Q: The target is the ribonuclease P protein component from the Terrabacteria group: MNKQYRVKRNEDIEAILKKKDSYSNKYFVVYKKENHEANNFRYAISVGKKIGNAVIRNKVKRQLRSAIDSILLPTSKMDVFVVAKKSILDISYAEMVKQLIYMFNKLNIENKGAKL

The starting nanobody, numbered sequentially along its chain, is: QVQLVESGGGSVQAGGSLRLSCAASGNIDDDWIFGWFRQAPGKEREGVAALLVLADFAYYADSVKGRFTVSLDNAKNTVYLQMNSLKPEDTALYYCAAVRPGYGRNPLEPEDLDYWGQGTQVTVSA

Predicted complex (target, then binder):
């Protein structure tokens, strides 16, 4: 089941963005779209060049992957696109997880946050 | 506020290329969303390309995919539209537009953009 949670195609990301179903806070923007063609949760992450150098961006990407993997509900039929903001550098991983749960709840994205 | 100024329009024969520029100024942060639009005579304004700066992500109307590319020069706060393999059907007045990020807006929908430039004419002859 490895990598089944990743959205890779630009067309799939574009489809998420076109749904206009998103929420933003200080740390990230989260976009969602119901995915009727998949049997599981899928996500993509973007950490733009303005966040930092490649080392910093790769660290943030790994942290976001770990955070999403820790809260996702595998049977949820959702495509989710998470875009980091610069302020994400100012919080711990634990706070990143808490903020991500908050954002998923605001968007009605089923998650494991109530059990954590 | 935000000001947008397009340039680089002109006349070209079919198969040719043009590069449009959109210089952005005012209260523009790195996280704004930009769109390119066009309006041909007798037609409604339509979305051509979008750039989500914060996401490093661009997407396009089907009619221009593979021919048009949007990019950003951060140092100049300038968004570019590279138009290759131009067709007579690409003849239009081209606009740059922008909106704040995080509002769940589709930057290919004219109603979702808050700021607009004055436009630059592109004419493609057969």
């Amino acid at each position: 089941m490895n990598k089944q949670y990743r959205v890779k195609r630009n067309e799939d990301i574009e489809a998420i963005l076109k749904k206009k179903d998103s929420y933003s806070n200080k740390y990230f923007v989260v976009y969602k779209k119901e995915n009727h063609e998949a049997n599981n949760f899928r996500y993509a992450i973007s950490v733009g060049k303005k966040i930092g150098n490649a080392v910093i961006r790769n660290k943030v990407k790994r942290q976001l992957r770990s955070a999403i993997d820790s809260i996702l509900l595998p049977t949820s039929k959702m495509d989710v696109f998470v875009v980091a903001k610069k302020s994400i550098l100012d919080i711990s991983y634990a706070e990143m997880v808490k903020q991500l749960i908050y954002m998923f709840n605001k968007l009605n994205i089923e998650n494991k946050g109530a059990k954590l | 506020q935000v000001q947008l100024v397009e340039s680089g329009g002109g006349s070209v024969q079919a198969g040719g290329s043009l590069r449009l520029s959109c210089a952005a100024s005012g209260n523009i942060d790195d996280d704004w969303i930009f769109g390119w639009f066009r309006q041909a005579p007798g037609k409604e304004r339509e979305g051509v390309a979008a750039l989500l700066v914060l996401a490093d992500f661009a997407y396009y109307a089907d009619s221009v995919k593979g021919r048009f590319t949007v990019s950003l020069d951060n140092a100049k706060n300038t968004v570019y539209l590279q138009m290759n393999s131009l067709k007579p059907e690409d003849t239009a007045l081209y606009y740059c537009a922008a909106v704040r990020p995080g509002y769940g807006r589709n930057p290919l929908e004219p109603e979702d953009l808050d700021y607009w430039g004055q436009g630059t004419q592109v004419t493609v002859s057969a």

A: All the structures and binding outcomes here are computed, and none is measured.

Q: What happens with p.Phe57Leu in the nanobody's CDR2 and p.Tyr103Ser in CDR3?

A: The starting design, our parent, has no reliable placement on the target, so neither residue has known partners. The variant is a poorer predicted binder. It has no dependable pose either, so contacts cannot explain the loss.

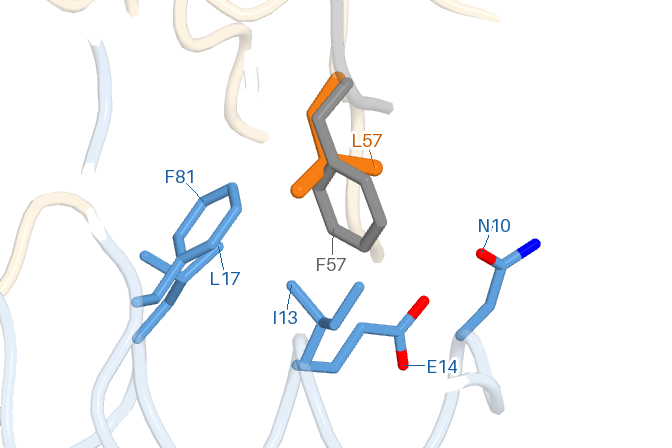
Close-up of p.Phe57Leu with target Asn10, Ile13, Glu14 and Leu17, showing the old side chain in gray, the new in orange and target residues in blue. Only one of the repeated predictions is pictured each time, with dashes for its possible hydrogen bonds; the text counts only contacts that most of the models share.

Q: What about p.Leu54Gly with p.Asp56Gly, both in CDR2?

A: Their original contacts are unknown, and the pair is expected to hurt. The placement stays uncertain. Glycines remove side chains and free the backbone, which may leave the loop too floppy.

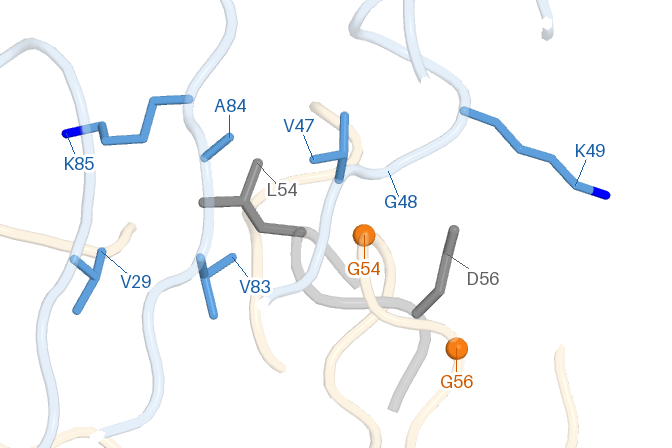
Close-up of p.Leu54Gly and p.Asp56Gly with target Val29, Lys49, Val83 and Lys85.

Q: And p.Phe57Leu alone?

A: Phe57 has no established partner in the parent. Replacing it is predicted to be deleterious, again without a settled pose. Leucine is also hydrophobic, so perhaps the ring's size or flat shape matters.

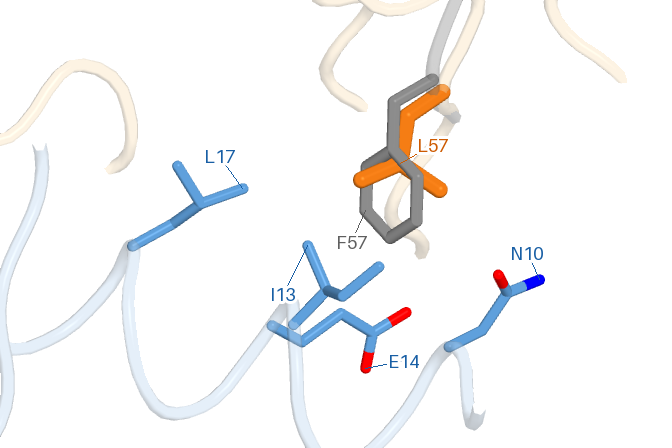
Close-up of p.Phe57Leu with target Asn10, Ile13, Glu14 and Leu17.

Q: How does p.Ala55Met in CDR2 fare?

A: What Ala55 touches is unresolved. The modelled interaction gets weaker and the docking remains unclear, though a long side chain may simply lack room here.

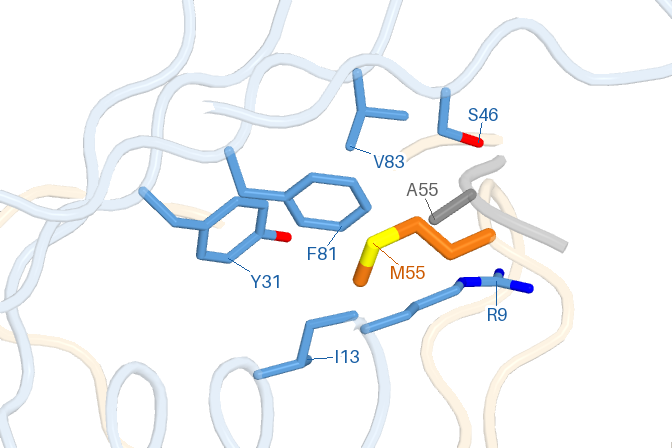
Close-up of p.Ala55Met with target Tyr31, Ser46, Phe81 and Val83.

Q: Suppose p.Asp56Arg in CDR2 joins p.Gly102Thr in CDR3?

A: Neither original residue has assignable contacts. The combination is predicted to weaken binding and yields no trustworthy pose. Swapping negative charge for positive could suit this lysine-rich target badly, but threonine could also strain CDR3.

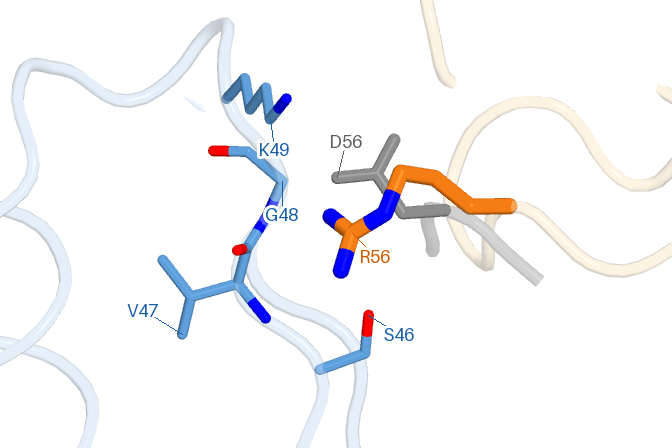
Close-up of p.Asp56Arg with target Ser46, Val47, Gly48 and Lys49.

Q: What do p.Asp30His in CDR1 and p.Arg105Met in CDR3 do?

A: They replace charged residues whose partners are undetermined, and together they are expected to hurt. With the complex still poorly defined, the cause is unclear.

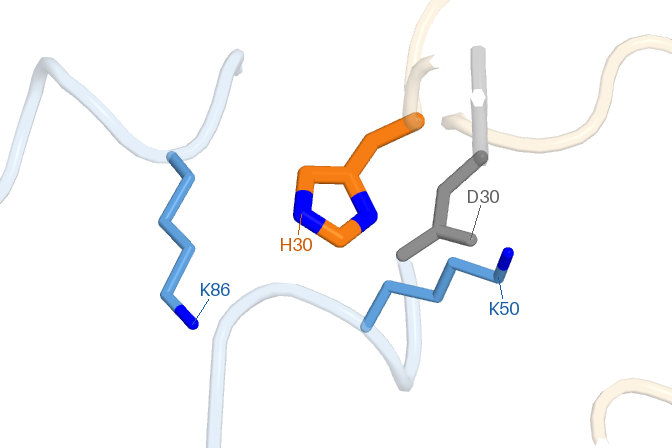
Close-up of p.Asp30His with target Lys50 and Lys86.

Q: And p.Arg105Tyr with p.Asn106Asp, side by side in CDR3?

A: Neither old residue can be placed against the target. This is a poorer predicted binder, also lacking a firm pose. Making the loop more negative is apparently not enough, even against a basic protein.

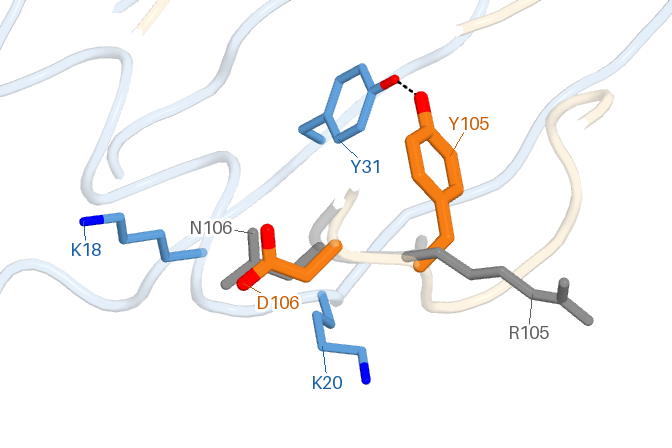
Close-up of p.Arg105Tyr and p.Asn106Asp with target Lys18, Lys20 and Tyr31.

Q: What comes of p.Leu54Tyr plus p.Ala55Ser in CDR2?

A: These small or branched hydrophobic residues have no defined contacts, and changing both is predicted to be deleterious. No clear binding mode emerges. Added bulk or polarity might be responsible.

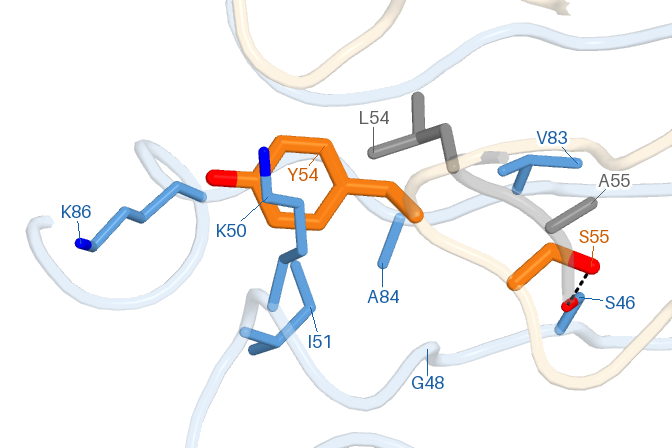
Close-up of p.Leu54Tyr and p.Ala55Ser with target Ser46, Lys50, Ile51 and Val83.

Q: How about p.Tyr59Arg in CDR2 with p.Gly104Ser in CDR3?

A: The parent reveals no partners for either. The modelled interaction gets weaker, and the pose is still doubtful. Extra positive charge or lost glycine flexibility could each contribute.

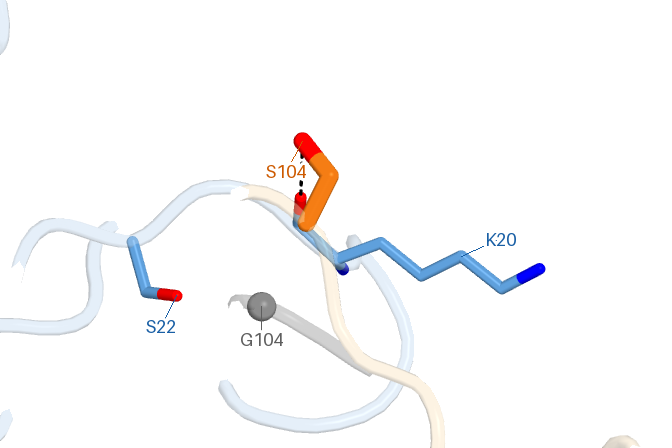
Close-up of p.Gly104Ser with target Lys20 and Ser22.

Q: What does p.Ala55Val do?

A: Ala55's surroundings remain uncertain, and valine is expected to hurt. It gives no convincing pose. Since methionine and the serine-containing variant also lose, this position may prefer a very small side chain.

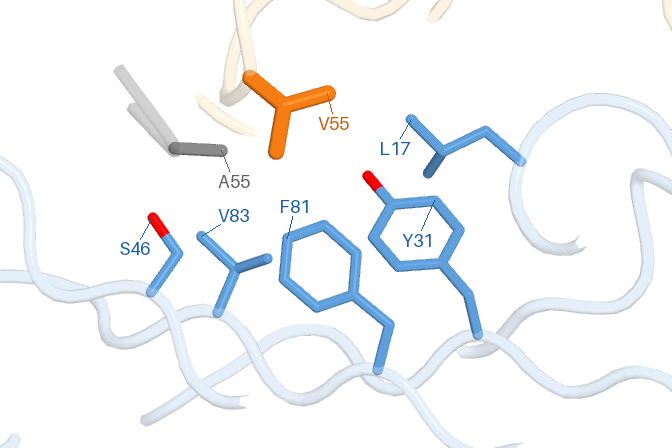
Close-up of p.Ala55Val with target Tyr31, Ser46, Phe81 and Val83.

Q: And p.Pro101Arg in CDR3?

A: Pro101 has no identifiable partner. This variant is a far better predicted binder and becomes the parent. The nanobody now takes up a defined position, yet Arg101 makes no consistent contact with the target. The effect is probably indirect: removing proline's backbone constraint may let CDR3 adopt a more suitable shape.

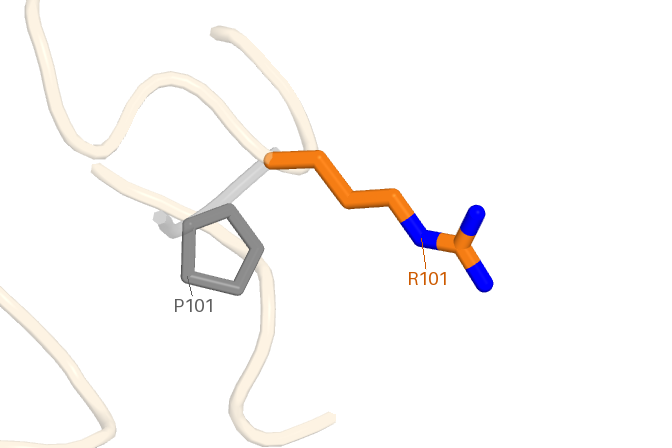
Close-up of p.Pro101Arg, with no target residue near enough to be drawn.

Q: What follows from p.Trp32Tyr in CDR1 and p.Glu109Asp in CDR3?

A: Trp32 has no regular target contact, while Glu109 forms a salt bridge with target Lys20. The modelled interaction gets much weaker, so the parent stays. Asp109 keeps the bridge and Tyr32 gains no steady partner, leaving the drop unexplained by contacts. Tryptophan may support the loops internally, or the shorter acid may reach Lys20 less comfortably.

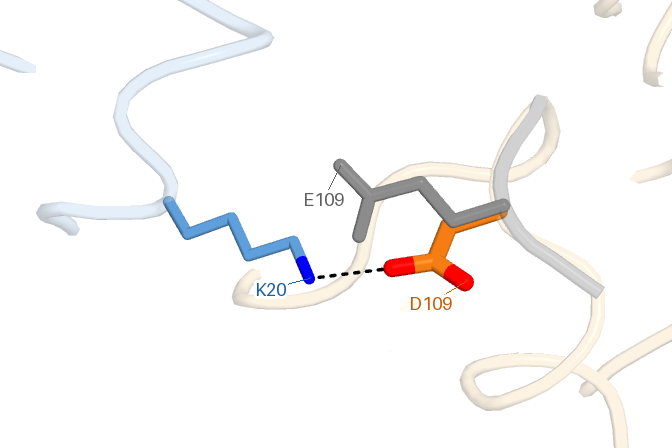
Close-up of p.Glu109Asp with target Lys20.

Q: What about p.Leu52Ile and p.Ala58Ser in CDR2?

A: Leu52 rests against Leu17 in a target helix, and Ala58 has no lasting contact. The pair is predicted to be beneficial, and both mutations carry forward. Ile52 still meets Leu17, and Ser58 has no steady partner. Isoleucine's branching might improve the fit, or serine might stabilize the loop, but neither can be credited alone.

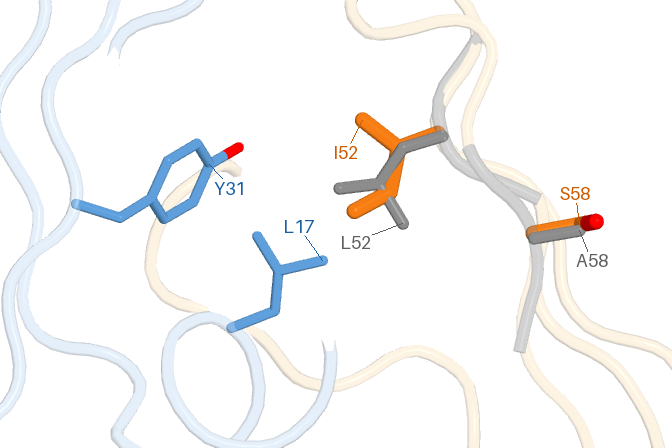
Close-up of p.Leu52Ile and p.Ala58Ser with target Leu17 and Tyr31.

Q: How do p.Asp31Glu and p.Ile33Thr in CDR1 turn out?

A: Asp31 only grazes Lys85 in a target loop, and Ile33 makes no persistent contact. Together they are predicted to strengthen binding, and both join the parent. Glu31 forms a salt bridge with Lys85, while Thr33 has no regular partner.

Elsewhere, the nanobody's Tyr103 trades contact with target Tyr31 for Lys85, and its Asp30 loses a salt bridge with target Lys50. Glutamate's extra carbon plausibly supplies the reach to Lys85, although Thr33 may share in the gain.

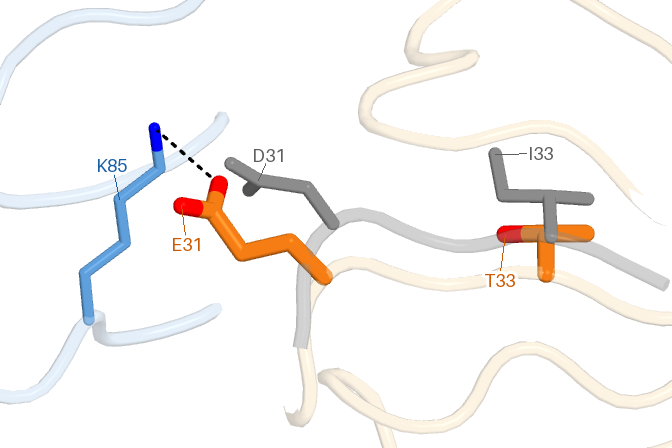
Close-up of p.Asp31Glu and p.Ile33Thr with target Lys85.

Q: What happens with p.Ile52Phe and p.Phe57Tyr?

A: Ile52 touches target Leu17, and Phe57 lies along the target helix against Asn10, Ile13, Glu14 and Leu17. The variant is expected to hurt greatly and is dropped.

Phe52 still touches Leu17. Tyr57 keeps Ile13 and Leu17 and hydrogen-bonds to the backbone of Asn10, but loses Glu14. The nanobody's Asp30 also leaves target Lys50. Enlarging two residues that share Leu17 may displace the nanobody, at a cost the new hydrogen bond cannot repay.

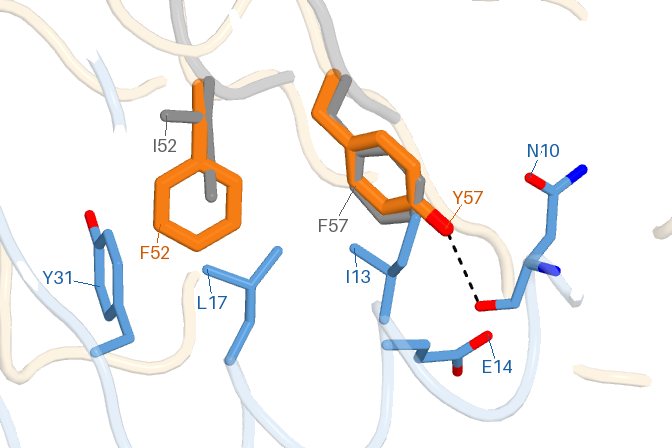
Close-up of p.Ile52Phe and p.Phe57Tyr with target Asn10, Ile13, Glu14 and Leu17.

Q: And p.Glu31Leu with p.Asn106Asp?

A: Glu31 pairs with target Lys85, while Asn106 just brushes target Lys18 and Lys20. This is a much poorer predicted binder, so the parent is retained. The pose becomes unreliable again. Leucine cannot form the salt bridge, a likely cost, but Asp106 also appears in an earlier losing variant and may contribute.

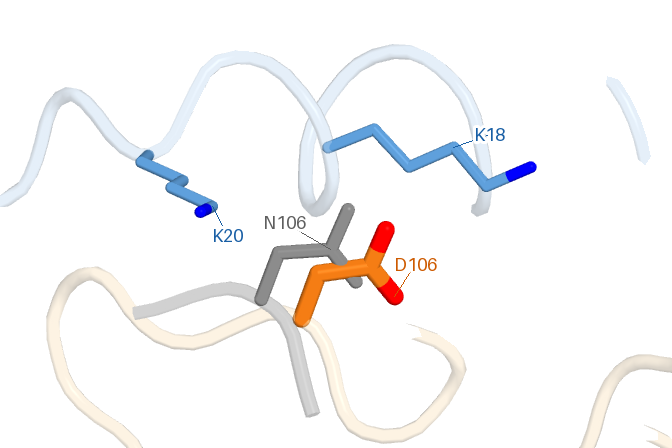
Close-up of p.Asn106Asp with target Lys18 and Lys20.

Q: What do p.Ile52Leu and p.Phe57Trp give?

A: Ile52 sits against target Leu17, and Phe57 spans Asn10, Ile13, Glu14 and Leu17. The pair is predicted to be strongly deleterious and is not kept.

Leu52 retains Leu17, and the nanobody's Asn106 settles against target Lys20. Trp57 keeps Asn10, Ile13 and Leu17 but, like tyrosine, loses Glu14. The larger ring may fit the helix poorly, though undoing the isoleucine could also matter.

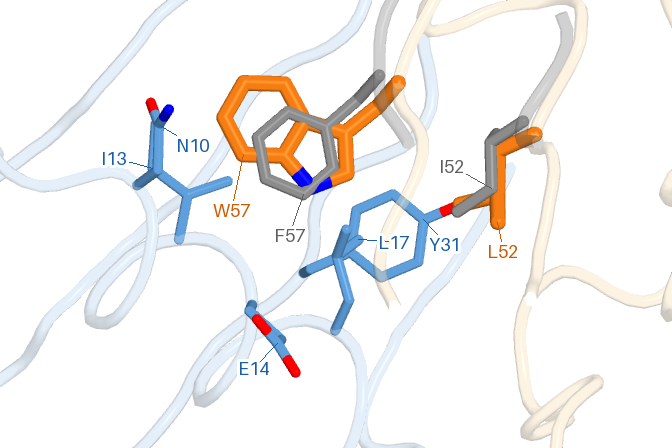
Close-up of p.Ile52Leu and p.Phe57Trp with target Asn10, Ile13, Glu14 and Leu17.

Q: Which design is best overall?

A: The one carrying p.Asp31Glu, p.Ile33Thr, p.Leu52Ile, p.Ala58Ser and p.Pro101Arg. It is a far better predicted binder than the start, with a confidently modelled interface: QVQLVESGGGSVQAGGSLRLSCAASGNIDDEWTFGWFRQAPGKEREGVAALIVLADFSYYADSVKGRFTVSLDNAKNTVYLQMNSLKPEDTALYYCAAVRRGYGRNPLEPEDLDYWGQGTQVTVSA

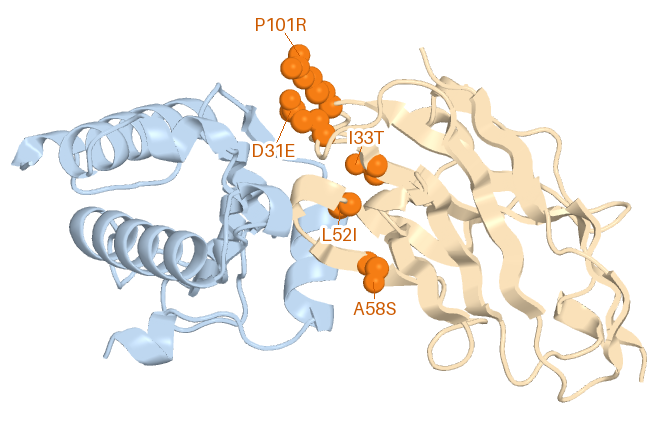
The whole final complex, with the target pale blue, the nanobody pale orange and side chains that differ from the start as orange spheres.

Q: What does this target want from a binder?

A: The predictions favor a closely fitted, largely hydrophobic CDR2. The nanobody's Ile52, Phe57 and Tyr59 surround Leu17 on the target helix, with Tyr59 also reaching Glu14 and Lys18. Its Leu54 lies against target Val83 and Lys85. Little Ala55 nestles against Phe81 and Val83 on the target's strands and makes a backbone hydrogen bond with Ser46.

They also favor acids placed to meet the target's lysines: Glu31 for Lys85, and Glu109 and Asp112 for Lys20. The nanobody's Asp30 touches target Lys50, framework Asn74 hydrogen-bonds to that lysine, and framework Lys65 pairs with target Glu14.

In CDR3, Tyr103 and Gly104 make backbone hydrogen bonds with target Ser22, while Tyr103 also covers Ser24, Val29 and Lys85. Arginine is favored over proline at nanobody position 101, presumably through loop shape.

The predictions discourage enlarging Ala55 or replacing Phe57 with leucine. On evidence from paired mutations only, they also discourage bigger rings at 57, an aromatic at 52, losing the acid at 31, adding one at 106, and changing Trp32 and Glu109 together.